A binder for this site has to cover oily side chains while satisfying the charges and backbone groups scattered among them. The target, an integron-associated effector binding protein domain-containing protein from Fulvivirgaceae, presents this mixture across helices, strands and loops.

Target sequence, possibly a single domain: MEKITVQTPIQLVAKQVKTFPAGIGETFDHLANVLPHSMSRAYYGISWMEGEDIIYYAAAQQQHSEEIDQFALEPWTIESGDYLSITVLNWRSKTDSIKDVFHDLMQDKRIDDTKPCVEWYVSDYKMLCMIKLRDQ

Starting minibinder, 79 residues: QSAFDAPEDRPPNESNPTVRRLLREAGGDVEAAAAEAVRELIRNGEFEGASEQFIFNLGRFYGLDSETAARVVEAVLAE

Modelled complex:
Amino acid sequence: MEKITVQTPIQLVAKQVKTFPAGIGETFDHLANVLPHSMSRAYYGISWMEGEDIIYYAAAQQQHSEEIDQFALEPWTIESGDYLSITVLNWRSKTDSIKDVFHDLMQDKRIDDTKPCVEWYVSDYKMLCMIKLRDQ
Amino acid sequence: QSAFDAPEDRPPNESNPTVRRLLREAGGDVEAAAAEAVRELIRNGEFEGASEQFIFNLGRFYGLDSETAARVVEAVLAE
Repeated sequence: MEKITVQTPIQLVAKQVKTFPAGIGETFDHLANVLPHSMSRAYYGISWMEGEDIIYYAAAQQQHSEEIDQFALEPWTIESGDYLSITVLNWRSKTDSIKDVFHDLMQDKRIDDTKPCVEWYVSDYKMLCMIKLRDQ
Repeated sequence: QSAFDAPEDRPPNESNPTVRRLLREAGGDVEAAAAEAVRELIRNGEFEGASEQFIFNLGRFYGLDSETAARVVEAVLAE
């Protein structure tokens, strides 16, 4: 586990995966297909619990404020501050383990349990599982 | 759940109309289609550099692993 700092809030454009857990890949594909400069954007997964349900959003880095209305997407902001993270290397062969990674993060009492699970897909080899830390 | 499939030899993303067009124009040659995609971005002034993220996304769109996608980008930039 590593502490990382998000220096400046990250503005995203997001679409809910209403059929979660089905439809995740299709929703990321939709973002990539409709957004301009989609190959230059970073992509994120944002999720949390509402009662017994998991709410999941596929998201991409926002480039222009007009994108929300233009593409019928929702705004989301990854807050600045400290996050507890686990780096998953070679994540494509370990996709079943990502839920277990978040279970491990959630056991740490420093986590702000009011904040979402953040998946950051850095490259085809590396992704980060992150949850915001409580302020001290 | 991971949002991305990770098959090494996954097919190109033919739900994308640019990918479909470039694949058709390239006679099904995925590397040639990817190269032309990079050339179009450069011609249009939309190419922002060969970042890890760009290479990853190019590979996702054209069904290339990252090593091959990086080689395609390098070859285009050397033209």

Every structure here is predicted, and every verdict on binding is drawn from those predictions, with nothing measured. At the start, binder F4 lies against target F28, W91 and Y121, while the binder's third helix reaches from target M39 to D124. Each mutant is made from, and compared with, the best design so far, called the parent.

## Mutant 1

What does F4K+L41I+F56L do to the starting design?

It ranks lower and is dropped. In the parent, loop residue F4 and third-helix F56 both touch target W91, while second-helix L41 grazes target M39. The mutant cannot be placed reliably. Losing two rings and bringing a charge to an aromatic patch are plausible causes, though neither is isolated.

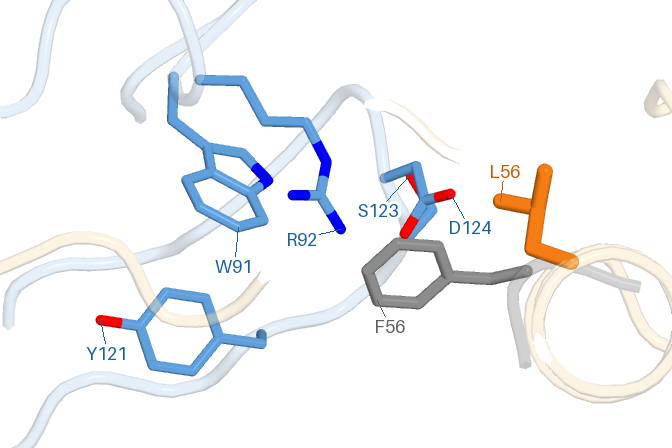
F56L near target W91, Y121 and D124, with the old side chain gray, the new one orange and target residues blue. The close-ups each come from a single predicted structure, whose polar contacts are dashed; some don't hold up in repeat predictions, and the text doesn't count them.

## Mutant 2

How does F61M, in the third helix, fare?

By the model, it is far more likely to bind, and it becomes the parent. F61 rests on target A32 and M39; M61 keeps the M39 contact, and binder Q53 gains a hydrogen bond to target W120. A flexible side chain may let the helix settle better than a rigid ring does.

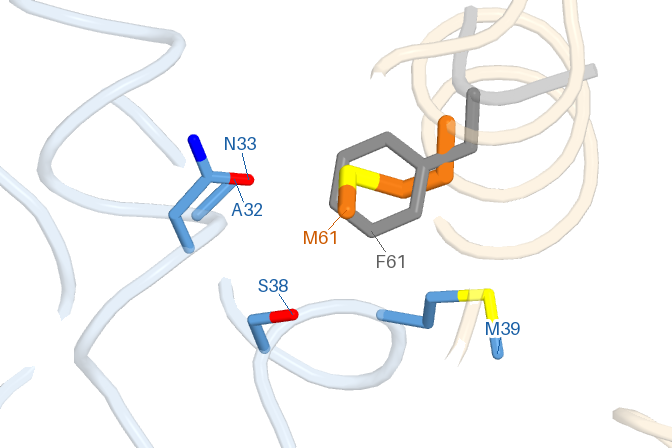
F61M beside target A32, N33, S38 and M39.

## Mutant 3

Where does A3P+F56L+M61N rank?

Far lower, with no dependable docking. The parent's A3 makes a backbone hydrogen bond to target R92, F56 covers target Y121 through D124, and M61 meets target M39. Proline constrains the backbone, leucine offers less surface and asparagine is polar, so any of them could contribute.

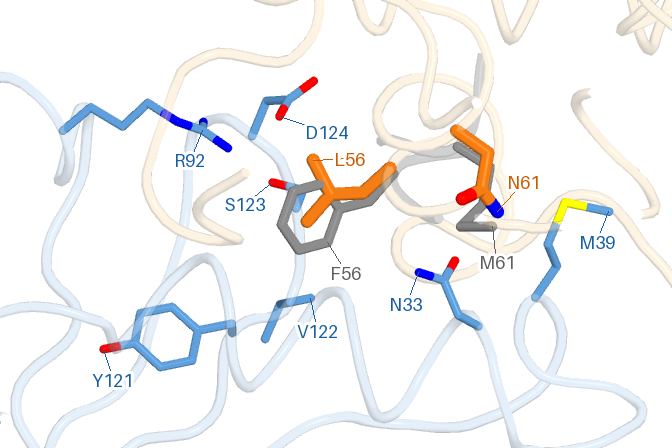
F56L+M61N laid onto the parent's pose, near target M39 and Y121 through D124.

## Mutant 4

What follows from L41F+F54W+S66N?

Binding becomes far less likely, by the model. In the parent, L41 brushes target M39, F54 presses against it, and fourth-helix S66 hydrogen-bonds to target D124. Every replacement is larger, which suggests crowding, but there is no trustworthy complex to inspect.

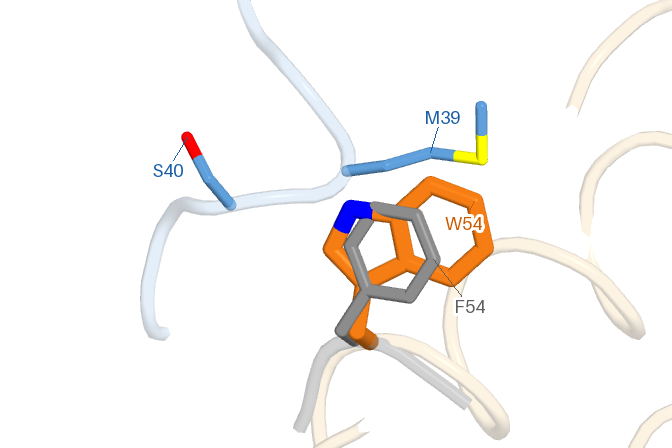
F54W beside target M39 and S40.

## Mutant 5

Does R60Q, in the third helix, help or hurt?

This mutant ranks lower, so R60 stays. The arginine hydrogen-bonds to the backbone of target F28, whereas glutamine bonds to target R92. Binder F56 gains contact with target W91, but other links go: binder F4 to target R92, binder P7 to target D124, and binder E52's salt bridge to target K126. These losses may outweigh the gains.

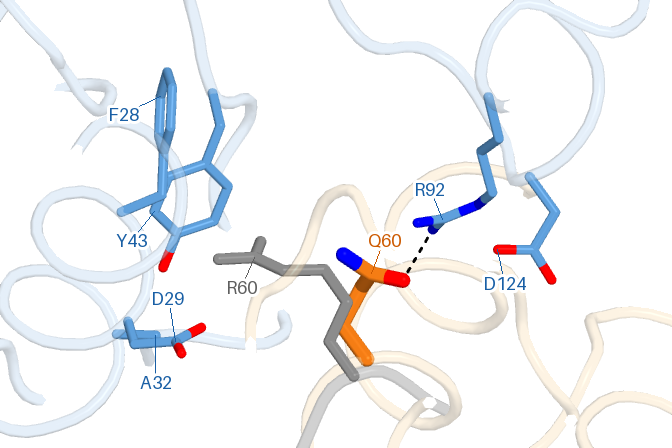
R60Q among target F28, D29 and R92.

## Mutant 6

How does E46Q+L58E compare with the parent?

It ranks far lower and docks differently. Binder loop position 46 leaves target H37 for Q63. Third-helix L58 lies on target M39; E58 still does, also touching target H37 and hydrogen-bonding to the backbone of M39 and S40. The new bonds may not repay the cost of stripping water from a charge.

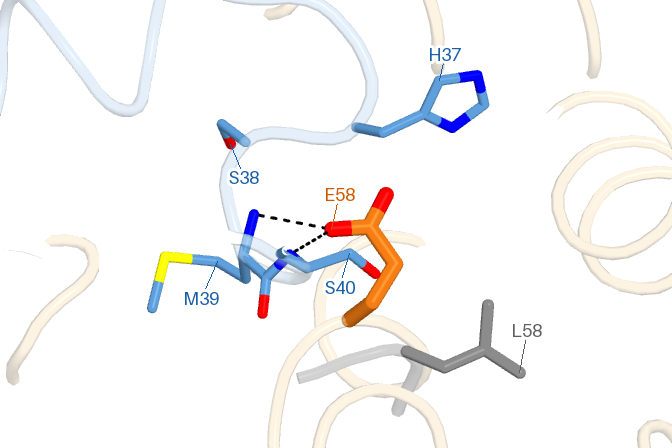
L58E near target H37, M39 and S40, with the parent laid onto the new pose.

## Mutant 7

What is the effect of Q1N+Q53Y?

The pair ranks higher and is carried forward. Third-helix Y53 keeps the glutamine's contact with target A42 and hydrogen bond to W120, and trades a bond to the target's Y121 backbone for packing against R41 and V122. Binder position 1 only skims the target in either form, although its neighbors rearrange their contacts. The ring's broader surface is a plausible, unisolated cause.

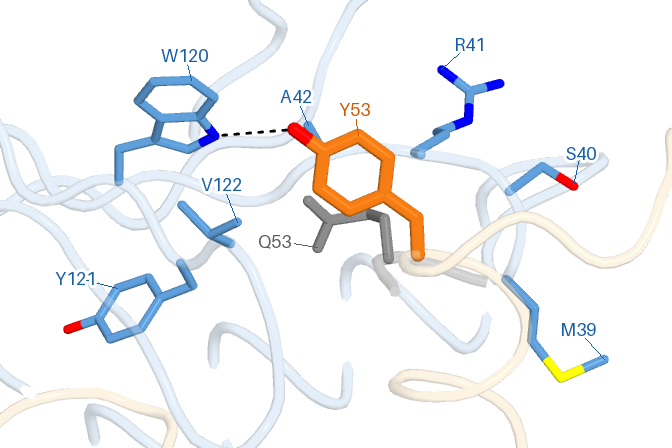
Q53Y among target R41, A42, W120 and V122.

## Mutant 8

Which way does F56Q+M61I+S66H move the design?

It ranks far lower, and no convincing arrangement emerges. The parent sets F56 on target W91, S123 and D124, M61 on target A32, and S66 in a hydrogen bond with target D124. Losing the ring, branching the side chain at 61 or enlarging serine could each spoil that fit.

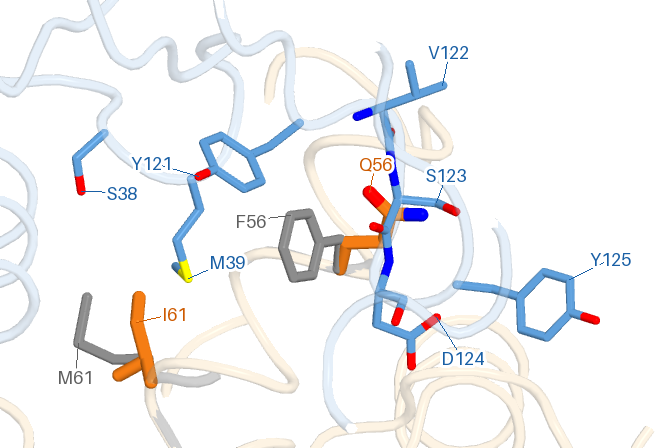
F56Q+M61I laid onto the parent's pose, near target M39, S123 and D124.

## Mutant 9

What happens with A3M+F56Y?

The model makes it far less likely to bind. Binder A3 touches target I24 and F28; M3 reaches target F28, Y43 and Y121, with a backbone hydrogen bond to D29. Binder Y56 keeps target D124 but loses W91 and S123. The binder shifts, forfeiting hydrogen bonds to target Y121, R92 and N33, and its new contacts apparently fail to compensate.

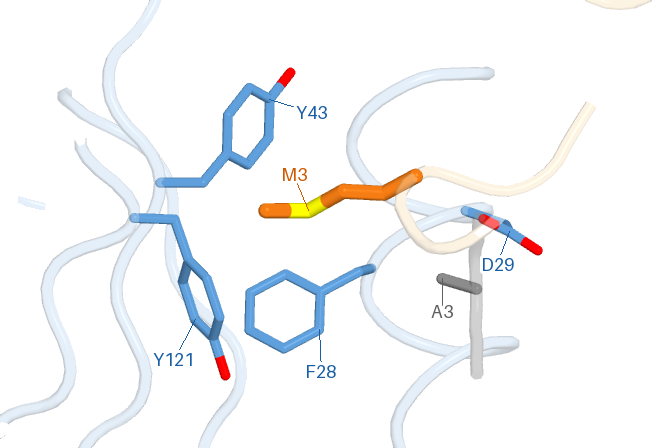
A3M near target F28, D29, Y43 and Y121, with the parent laid onto the new pose.

## Mutant 10

Where does E48Y+S66E land?

It ranks far below the parent, its placement uncertain. The parent's loop residue E48 hydrogen-bonds to target H37, as S66 does to target D124. Glutamate at 66 could repel that aspartate, while tyrosine at 48 may suit the histidine poorly.

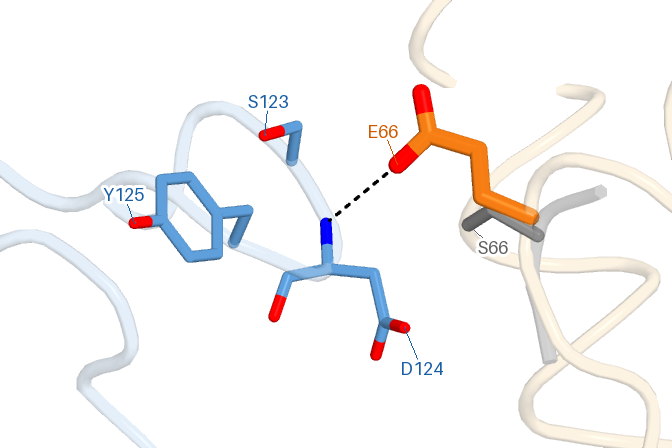
S66E beside target S123, D124 and Y125.

## Mutant 11

Is P7F+N16E+L41F more or less likely to bind?

Far less, by the model, which settles on no reliable complex. In the parent's loop, P7 makes a backbone hydrogen bond to target R92 and N16 bonds to target N33; binder L41 hardly reaches target M39. Disturbing the loop may matter, but the contacts cannot single out a cause.

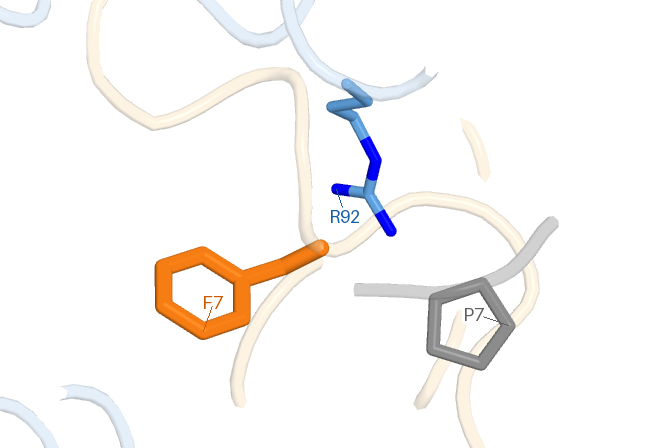
P7F laid onto the parent's pose, beside target R92.

## Mutant 12

What comes of P11I+R24E+R60Q?

It ranks far higher, and all three substitutions enter the parent. Binder position 60 swaps a salt bridge with target D29 for a hydrogen bond to target R92. Binder R10 gains a salt bridge to target D124, and F56 spreads onto target Y121 and V122, although some loop contacts disappear.

Neither loop position 11 nor first-helix position 24 steadily touches the target, before or after. Since R60Q alone ranks lower in an earlier parent, the gain may reflect indirect effects of these companions, or the changed background.

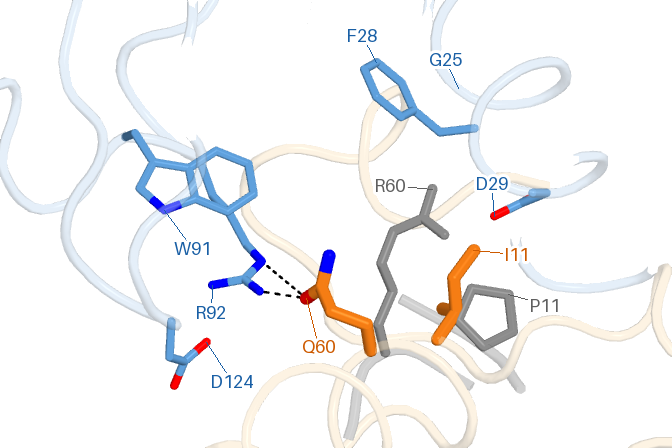
R60Q+P11I with target F28, D29, R92 and D124.

## Mutant 13

How does the design respond to F4Y+R10K+Y53I?

It ranks far lower. Binder position 4 leaves target F28, W91 and Y121, merely brushing I24 and T95. Binder I53 touches target S40, giving up the tyrosine's packing and bond to target W120. Binder K10 preserves the salt bridge to target D124, so the aromatic positions are the likelier culprits.

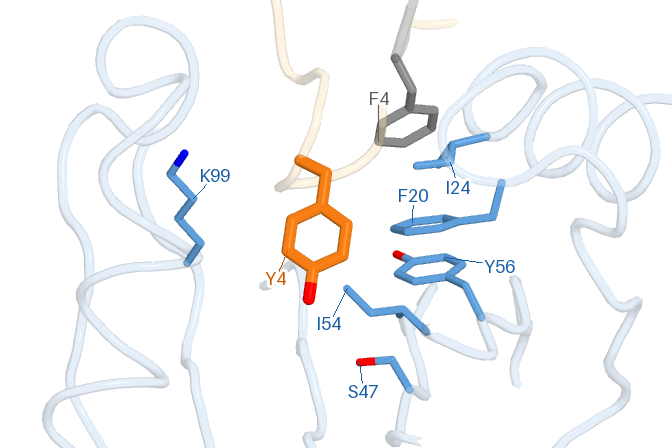
F4Y near target F20, I24 and Y56, with the parent laid onto the new pose.

## Mutant 14

What does Y53N+M61R bring?

A design far less likely to bind, by the model. Binder N53 bonds to the backbone of target S40 and still touches R41, but loses target A42, V122 and W120. Binder R61 replaces methionine's packing on target A32 with hydrogen bonds to its backbone and to target S38, and touches M39. These polar bonds seem a poor exchange for the lost packing.

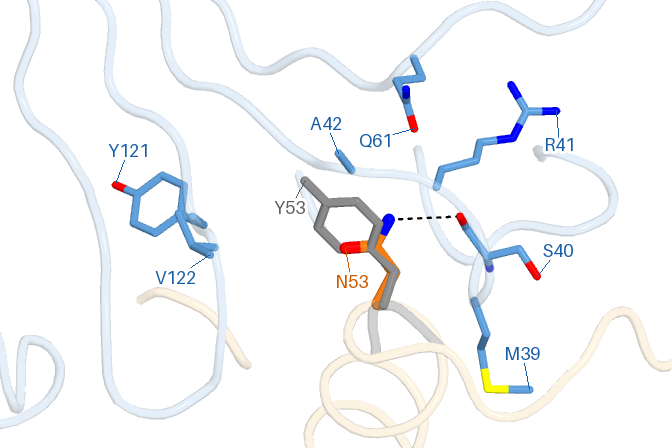
Y53N among target S40, R41, A42 and V122.

## Mutant 15

How does A3M+R10K+E48N rank?

Far lower, without a credible docked structure. The parent's A3 has no steady partner, R10 pairs with target D124, and E48 leans on target H37. Lysine keeps the charge, which casts suspicion on the other two substitutions without separating them.

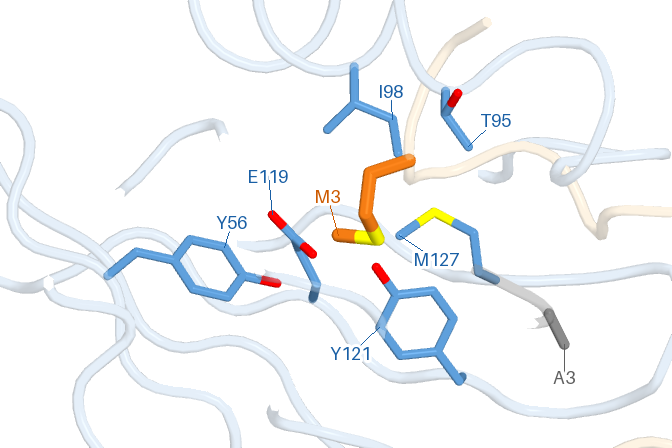
A3M laid onto the parent's pose, near target T95, I98 and Y121.

## Mutant 16

What results from S2K+F4L+E48M?

By the model, binding is far less likely, and the geometry is unresolved. The parent's S2 makes no lasting contact, but F4 occupies the target's aromatic patch and E48 meets target H37. Leucine and methionine may be poor stand-ins for a flat ring and a carboxylate.

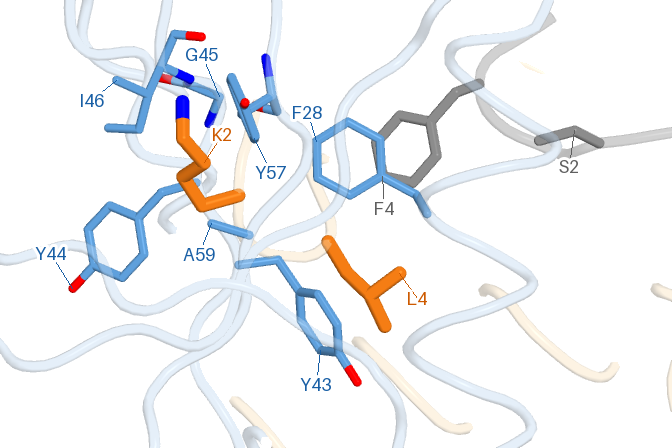
F4L+S2K laid onto the parent's pose, near target F28, Y43 and Y44.

## Mutant 17

Does E48G change the ranking?

Yes, it ranks far lower and cannot be docked with confidence. Glycine removes the side chain that rests on target H37 and probably loosens the binder's loop. This single substitution shows that the position matters to the prediction, whether through contact or loop shape.

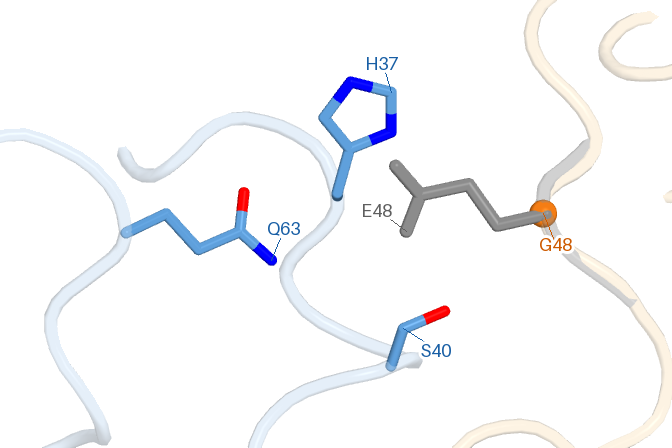
E48G laid onto the parent's pose, near target H37, S40 and Q63.

## What the predictions favor

The best design is mutant 12, which ranks far higher than the start and carries Q1N+P11I+R24E+Q53Y+R60Q+F61M.

Its sequence: NSAFDAPEDRIPNESNPTVRRLLEEAGGDVEAAAAEAVRELIRNGEFEGASEYFIFNLGQMYGLDSETAARVVEAVLAE

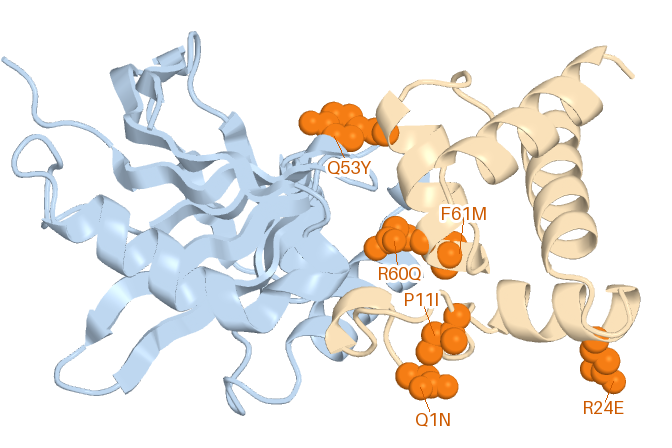
The whole final complex, with the target pale blue, the binder pale orange and side chains that differ from the start as orange spheres.

Its confidently predicted interface centers on the third helix. There the predictions favor tyrosine at 53, packing while bonding to target W120, phenylalanine at 56 against target W91 and Y121 through D124, and flexible methionine at 61, the only gain traced to a single substitution. Hydrophobic F54 and L58 cover target M39, while binder N57 bonds to the nearby target backbone. Binder Q60 is favored only in context.

Around that helix, the favored binder keeps F4 on the target's aromatic patch, E48 against target H37, small polar loop residues at target N33, and R10 and compact S66 beside target D124. Mostly on the evidence of combined substitutions, the predictions argue against replacing the binder's rings at 4, 53 and 56, charging 58 or 61, enlarging 66, removing the glutamate at 48, or sacrificing packing for extra hydrogen bonds.